User: The target is a FeoA family protein from Desulfurococcales: MPVPLSKLPPGTRAKVVAVLGGRGATRRAMEMGLAPGSEVEVVMVTGGPIIVRVRGSLVAVGRGLAEKVLVEPL
The starting binder is a nanobody: QVQLQESGGGLVQAGGSLRLSCAASGQTSRIFAMGWFRQAPGKEREFVALILLRYAYTYYADSVQGRFTISRDNAETTVYLQMNSLKPEDTAVYYCAATLGFSIKKEEDYDYWGQGTQVTVSS

Folding the sequences together gives this model.
């Protein structure tokens, strides 16, 4: 069942499914490597951004965007 | 190409229920998401509900959460909107929409549209 990236606990691996948003949110997600089919691992949840690993690199995802990126836990 | 045809609109009293249908035809195997939008007189078209056809994922506008249910027919690409506890504020033309892309909430994300079906909720 897909859920927002913002709801995953640290250590969770997931696959990007869709973006709940317009072209701006989608572009931001794509620029960070959060494209459909991409694997993402949640590394750290802070009071602000969510730190994830995408293709071996750490990326800080703002909470607003993380609430719009739908993922399926692996 | 995808064609969408809505049905099931009409007049209903407040508190009543109505079920809308949207039949998709054409190249339906590539449809990623289908959804419902609505436009009340003098207002912009607004998102109501969506369903991802390959997942058990549904998503609703806050204003209809708990009252409306989107579902699909597994054998055909037909999507339904069950509208319960209807309010006069739900009065609008309801549009079915479909997208092949993974951006799924905004009007601009949807490539194919039905012609709309009128829902009128009287007090």
């Amino acid at each position: 069942m897909p859920v927002p990236l913002s709801k995953l606990p640290p250590g969770t691996r997931a696959k990007v499914v869709a973006v709940l948003g317009g072209r701006g949110a989608t572009r931001r997600a794509m620029e960070m490597g959060l494209a459909p089919g991409s694997e993402v691992e949640v590394v750290m949840v802070t009071g602000g951004p969510i730190i994830v690993r995408v293709r071996g690199s750490l990326v800080a995802v703002g909470r607003g965007l993380a609430e719009k990126v739908l993922v399926e836990p692996l | 190409q995808v064609q969408l045809q809505e049905s099931g609109g009409g007049l209903v009293q407040a508190g009543g229920s109505l079920r809308l249908s949207c039949a998709a035809s054409g190249q339906t195997s590539r449809i990623f998401a289908m959804g419902w939008f609505r436009q009340a007189p003098g207002k912009e078209r607004e998102f109501v509900a969506l369903i991802l056809l390959r997942y058990a994922y549904t998503y609703y506008a806050d204003s209809v959460q708990g009252r409306f249910t989107i579902s699909r027919d597994n054998a055909e690409t037909t999507v339904y909107l069950q509208m319960n506890s209807l309010k006069p504020e739900d009065t609008a033309v309801y549009y079915c929409a479909a997208t092949l892309g993974f951006s799924i909430k905004k009007e601009e994300d949807y490539d194919y549209w039905g012609q709309g079906t009128q829902v009128t909720v009287s007090s």
Where does it sit on the target?

Model: Every statement about binding here rests on a computed assessment of a modelled structure, with nothing measured. Residues are numbered sequentially along each chain, without an antibody numbering scheme.

The site centres on the target's V17, A18 and V19 strand and the following loop, L20 to R23. The binder's CDR3 runs alongside, with F102 and I104 hydrogen bonding backbone to backbone with target V19, and F102 reaching the helix that carries target T26 and M30. From CDR1, F32 covers target V17 and A18. In CDR2, Y55 meets target P2, V17 and E72, while Y57 and Y59 lie against nearby nonpolar residues.

User: What happens with L50I and Y57L together in the binder's CDR2?

Model: This mutant is a poorer predicted binder than the parent, meaning the best design so far, here the starting one. In the parent, L50 only grazes target L20, whereas Y57 rests against target M1, P2 and L70. The mutant cannot be placed reliably, so its contacts are unknown, and this pair alone cannot show which edit is responsible.

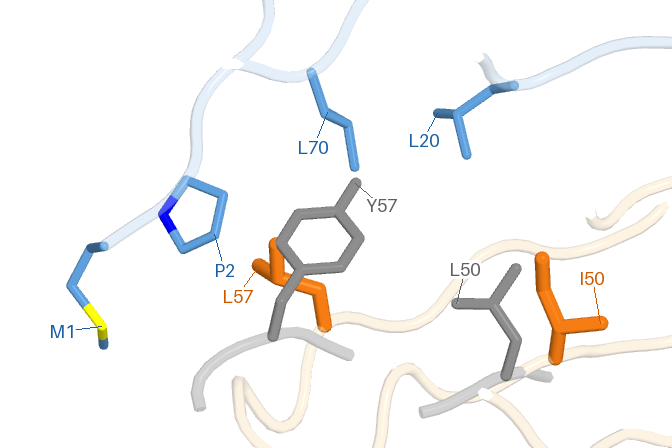
Binder edits L50I and Y57L are shown near target M1, P2, L20 and L70, with old side chains gray, new ones orange and target residues blue. Here and below, any dashes link polar atoms that lie close in one sampled model; the text follows the consensus of the predictions, so the two can differ.

User: And Y57L by itself?

Model: It too is a poorer predicted binder, so Y57L is enough to cause a loss without L50I. Again there is no dependable model of the complex. Leucine is hydrophobic but shorter than tyrosine, and may be unable to cover target M1, P2 and L70 as the flat ring does.

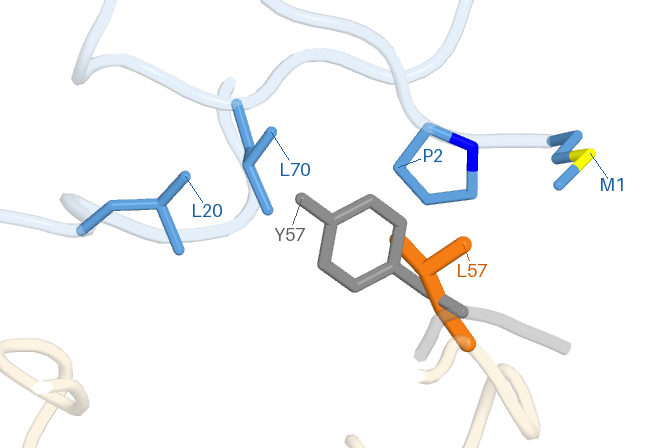
Binder edit Y57L is shown with target M1, P2, L20 and L70.

User: What does F102W do in CDR3?

Model: It gives a better predicted binder, which becomes the parent. Phenylalanine lies among target V19, T26, M30 and P36. Tryptophan keeps those contacts and the backbone hydrogen bond to V19, and also reaches target A18 and A35. The larger ring system probably fills more of this mostly nonpolar hollow between strand, helix and loop.

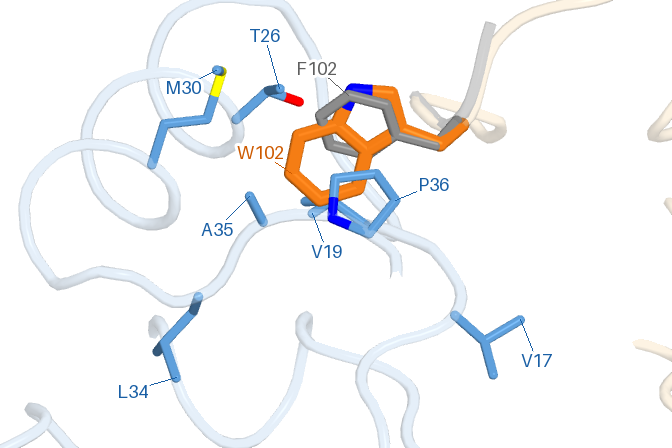
Binder edit F102W is shown among target V17, V19, T26, M30, L34, A35 and P36.

User: How about K105T, further along that loop?

Model: The mutant is a much poorer predicted binder. K105 leans on target L20 in the parent, presumably through the hydrocarbon part of its long side chain. A short, branched threonine might lose that contact or disturb the loop, but the mutant's placement is too uncertain to tell.

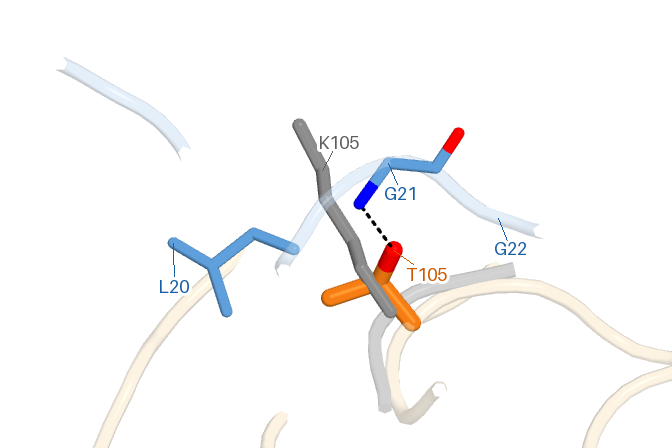
Binder edit K105T is shown beside target L20, G21 and G22.

User: What comes of Y57F?

Model: A poorer predicted binder results. In the current parent, Y57 contacts target P2 and L70. Phenylalanine keeps both and adds target L20, so the contacts do not explain the loss. The hydroxyl may help at this position, although no hydrogen bond from it to the target is evident.

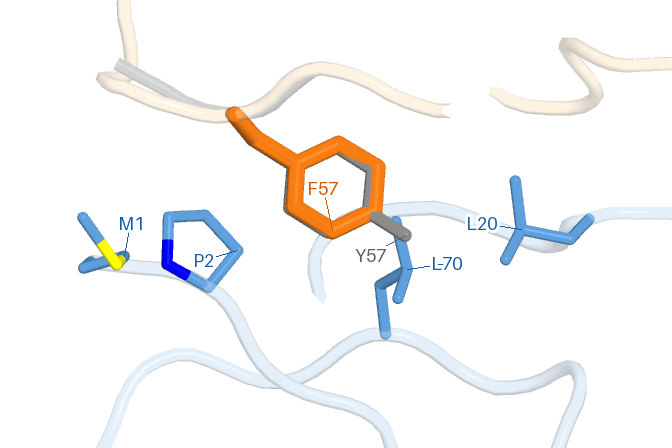
Binder edit Y57F is shown with target M1, P2, L20 and L70.

User: And F32Y in CDR1?

Model: Predicted binding is about unchanged, and the parent keeps F32. Phenylalanine lies over target V17 and A18, while tyrosine instead forms a hydrogen bond to the V17 backbone, and binder L52 comes into contact with A18. This looks like a roughly even exchange of interactions.

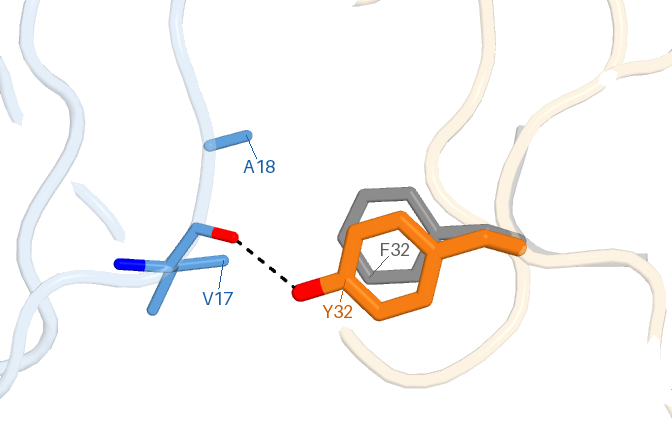
Binder edit F32Y is shown next to target V17 and A18.

User: How does S103D in CDR3 fare?

Model: It makes a far poorer predicted binder. The parent's serine hydrogen bonds to target T26, and the mutant has no trustworthy docked arrangement. Aspartate adds both bulk and a charge that is costly to shield from water, either of which could be unwelcome so close to the target.

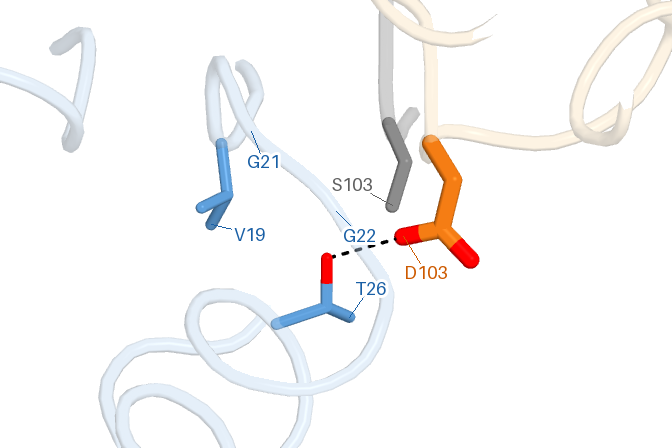
Binder edit S103D is shown with target V19, G21, G22 and T26.

User: What about Y57D?

Model: This is a much poorer predicted binder, and its position on the target is unresolved. A short, charged side chain is an unlikely partner for target P2 and L70, which the tyrosine covers. The milder losses with leucine and phenylalanine suggest that nonpolar surface matters here, with tyrosine the best fit among those tried.

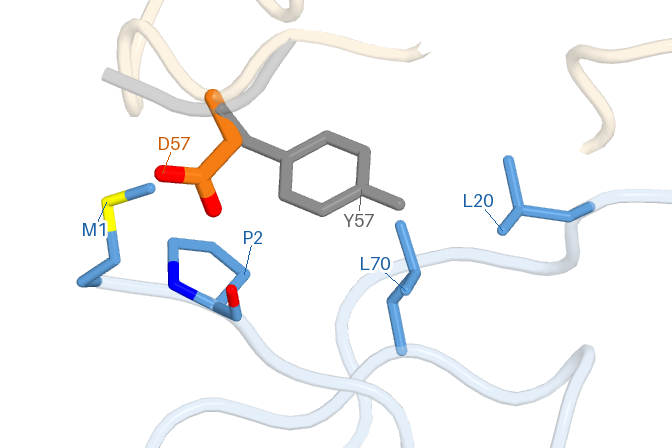
Binder edit Y57D is shown laid onto the parent's pose, near target M1, P2, L20 and L70.

User: What is the effect of Y59F, also in CDR2?

Model: The edit yields a far poorer predicted binder. Y59 sits against target L20, and no reliable pose emerges for the mutant. Phenylalanine retains the ring, so that contact does not account for the drop. The hydroxyl might support the nanobody's own structure, but that is conjecture.

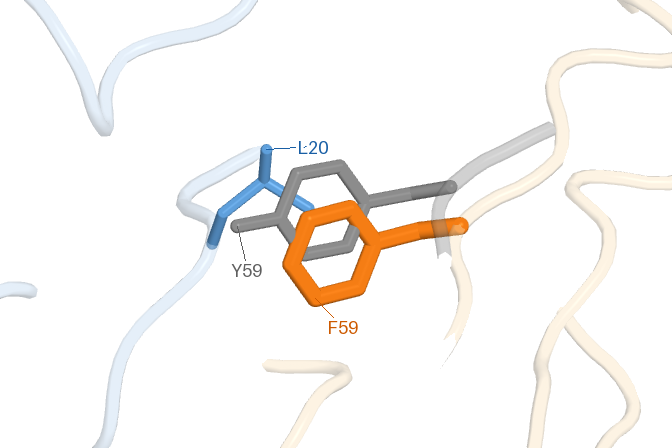
Binder edit Y59F is shown beside target L20.

User: Suppose F32Y and Y57F are combined?

Model: Together they make a poorer predicted binder. Each behaves as it does alone: Y32 trades contact with target V17 and A18 for a hydrogen bond to the V17 backbone, and F57 touches target L20 as well as P2 and L70. The single mutants point to Y57F as the cost, with F32Y offering no rescue.

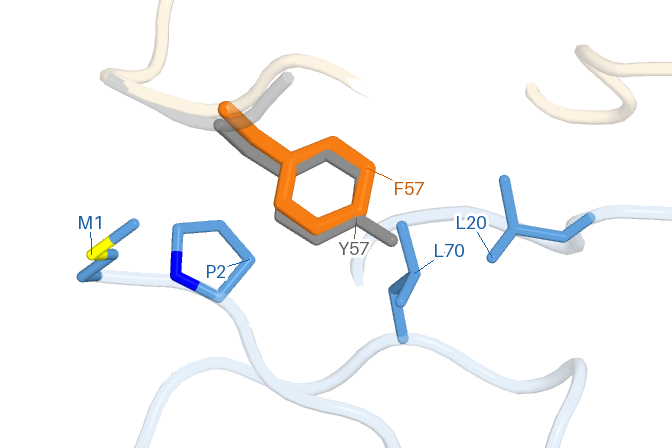
Binder edit Y57F is shown near target M1, P2, L20 and L70.

User: What does D109T do in CDR3?

Model: It produces a much better predicted binder and joins F102W in the parent. Aspartate only brushes target G21, G22 and R23, whereas threonine settles against G22. Its neighbours engage too: binder K105 gains contact and a backbone hydrogen bond with target G21, and binder E108 forms a salt bridge with target R23. Removing a charge beside E108 plausibly lets this stretch of CDR3 lie closer to the target's glycines, whose backbone has no side chains to screen it.

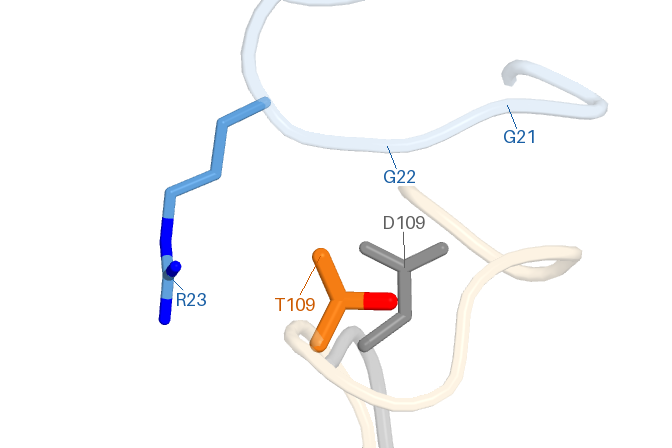
Binder edit D109T is shown with target G21, G22 and R23.

User: And F32I with W102M?

Model: That mutant is a far poorer predicted binder. I32 has no lasting contact with the target, although binder L52 now meets target A18. In the parent, W102 spans target V16, A18, V19, T26, M30, L34, A35 and P36. Methionine keeps the backbone bond to V19 but otherwise touches only target V17 and P36. An underfilled hollow is a likely cause, though the two edits are not separated.

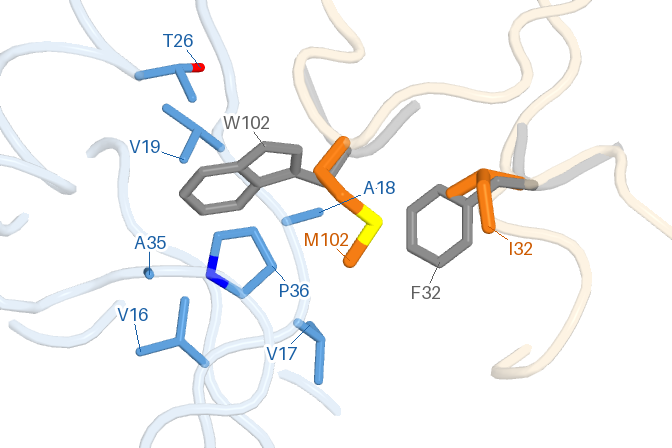
Binder edits F32I and W102M are shown with target V16, V17, A18, V19, T26, A35 and P36.

User: How do S103G and E108D fare as a pair?

Model: The result is a better predicted binder, and both edits are carried forward. Glycine gives up serine's hydrogen bond to target T26 and only skims the surface. D108 keeps the hydrogen bonds to target R23 that involve backbone, loses the salt bridge, and adds contact with target G22. Meanwhile, binder I104 gains a backbone hydrogen bond with target G21, and binder T109 reaches R23. Smaller side chains may let the backbones pair more closely, but neither edit can be credited alone.

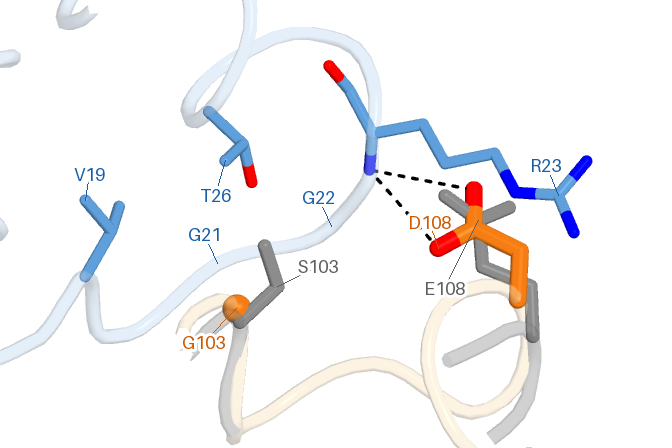
Binder edits S103G and E108D are shown with target V19, G21, G22, R23 and T26.

User: What happens with W102H?

Model: Histidine makes it a much poorer predicted binder. The parent's tryptophan now touches target A29 as well as the rest of the hollow. Histidine retains only the contact with target P36 and the backbone bond to V19, and binder I104 loses its bond to target G21. A smaller, more polar ring apparently cannot fill this space, consistent with tryptophan's advantage over phenylalanine.

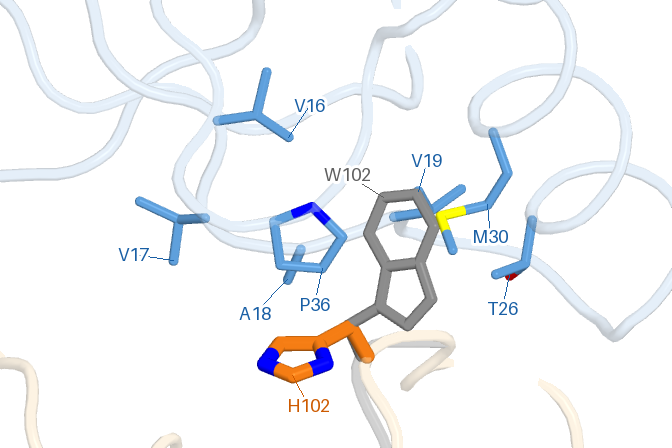
Binder edit W102H is shown among target V16, V17, A18, V19, T26, M30 and P36.

User: What about Y59I together with I104V?

Model: The pair gives a far poorer predicted binder. Both new residues still touch target L20, but V104 lacks isoleucine's contact with target A18 and its backbone bond to G21, keeping the one to V19. Binder K105 also loses its contact and hydrogen bond with G21. CDR3 seems to loosen from the target loop, though either edit could contribute.

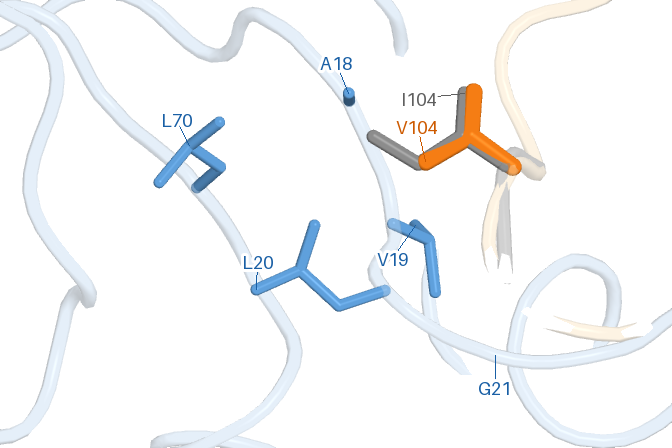
Binder edit I104V is shown with target A18, V19, L20, G21 and L70.

User: And G103M?

Model: It is a much poorer predicted binder, with no credible placement on the target. The parent's glycine lies just within reach of target V19, G21 and T26. Since serine is tolerated while aspartate and methionine are not, the likely explanation is a lack of room. Sparse contact need not mean there is space to fill.

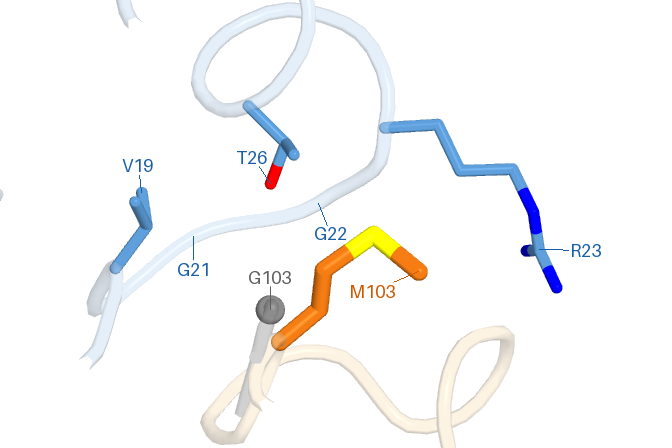
Binder edit G103M is shown near target V19, G21, G22, R23 and T26.

User: What does I104G do?

Model: A far poorer predicted binder comes out, and its contacts cannot be assigned with confidence. I104 rests on target A18 and L20 while its backbone bonds to target V19 and G21. Glycine could in principle make those bonds, but it removes the nonpolar side chain and adds flexibility, which probably unsettles the pairing.

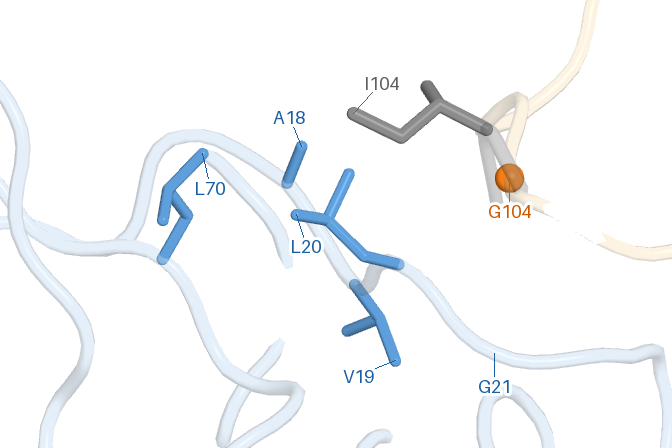
Binder edit I104G is shown with target A18, V19, L20, G21 and L70.

User: Which design is best overall?

Model: The design carrying F102W, S103G, E108D and D109T is a far better predicted binder than the start, and its interface is modelled with confidence.
Its sequence is: QVQLQESGGGLVQAGGSLRLSCAASGQTSRIFAMGWFRQAPGKEREFVALILLRYAYTYYADSVQGRFTISRDNAETTVYLQMNSLKPEDTAVYYCAATLGWGIKKEDTYDYWGQGTQVTVSS

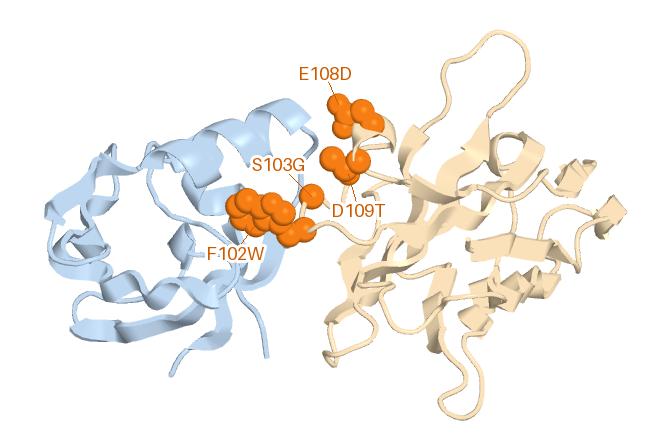
The whole final complex is shown with the target pale blue, the binder pale orange and the side chains that differ from the start as orange spheres.

User: What does this target want from a binder?

Model: The predictions favor a CDR3 that pairs its backbone with target V19 and G21, anchored by a large aromatic side chain at binder position 102. Tryptophan does best there, reaching from the target strand across to T26, A29, M30 and the L34 to P36 loop. They also favor a very small residue at binder position 103, isoleucine at 104 over target A18 and L20, and lysine at 105 along L20 and G21. Binder K106, D108 and T109 follow the target's G21 to R23 loop, with neutral threonine strongly preferred to aspartate at 109. G103 and D108 are supported only as a pair.

Around that core, the predictions favor keeping binder Y57 against target P2 and L70, and binder Y59 against target L20, hydroxyls included. Binder position 32 accepts phenylalanine or tyrosine. Binder Y55 contacts target P2, V17 and E72, but no mutant tests it.

For predicted binding, the changes to avoid are a smaller or more polar side chain at binder position 102, bulk or negative charge at 103, stripping the side chain from 104, threonine at 105, and replacing the tyrosines at 57 or 59, even with phenylalanine.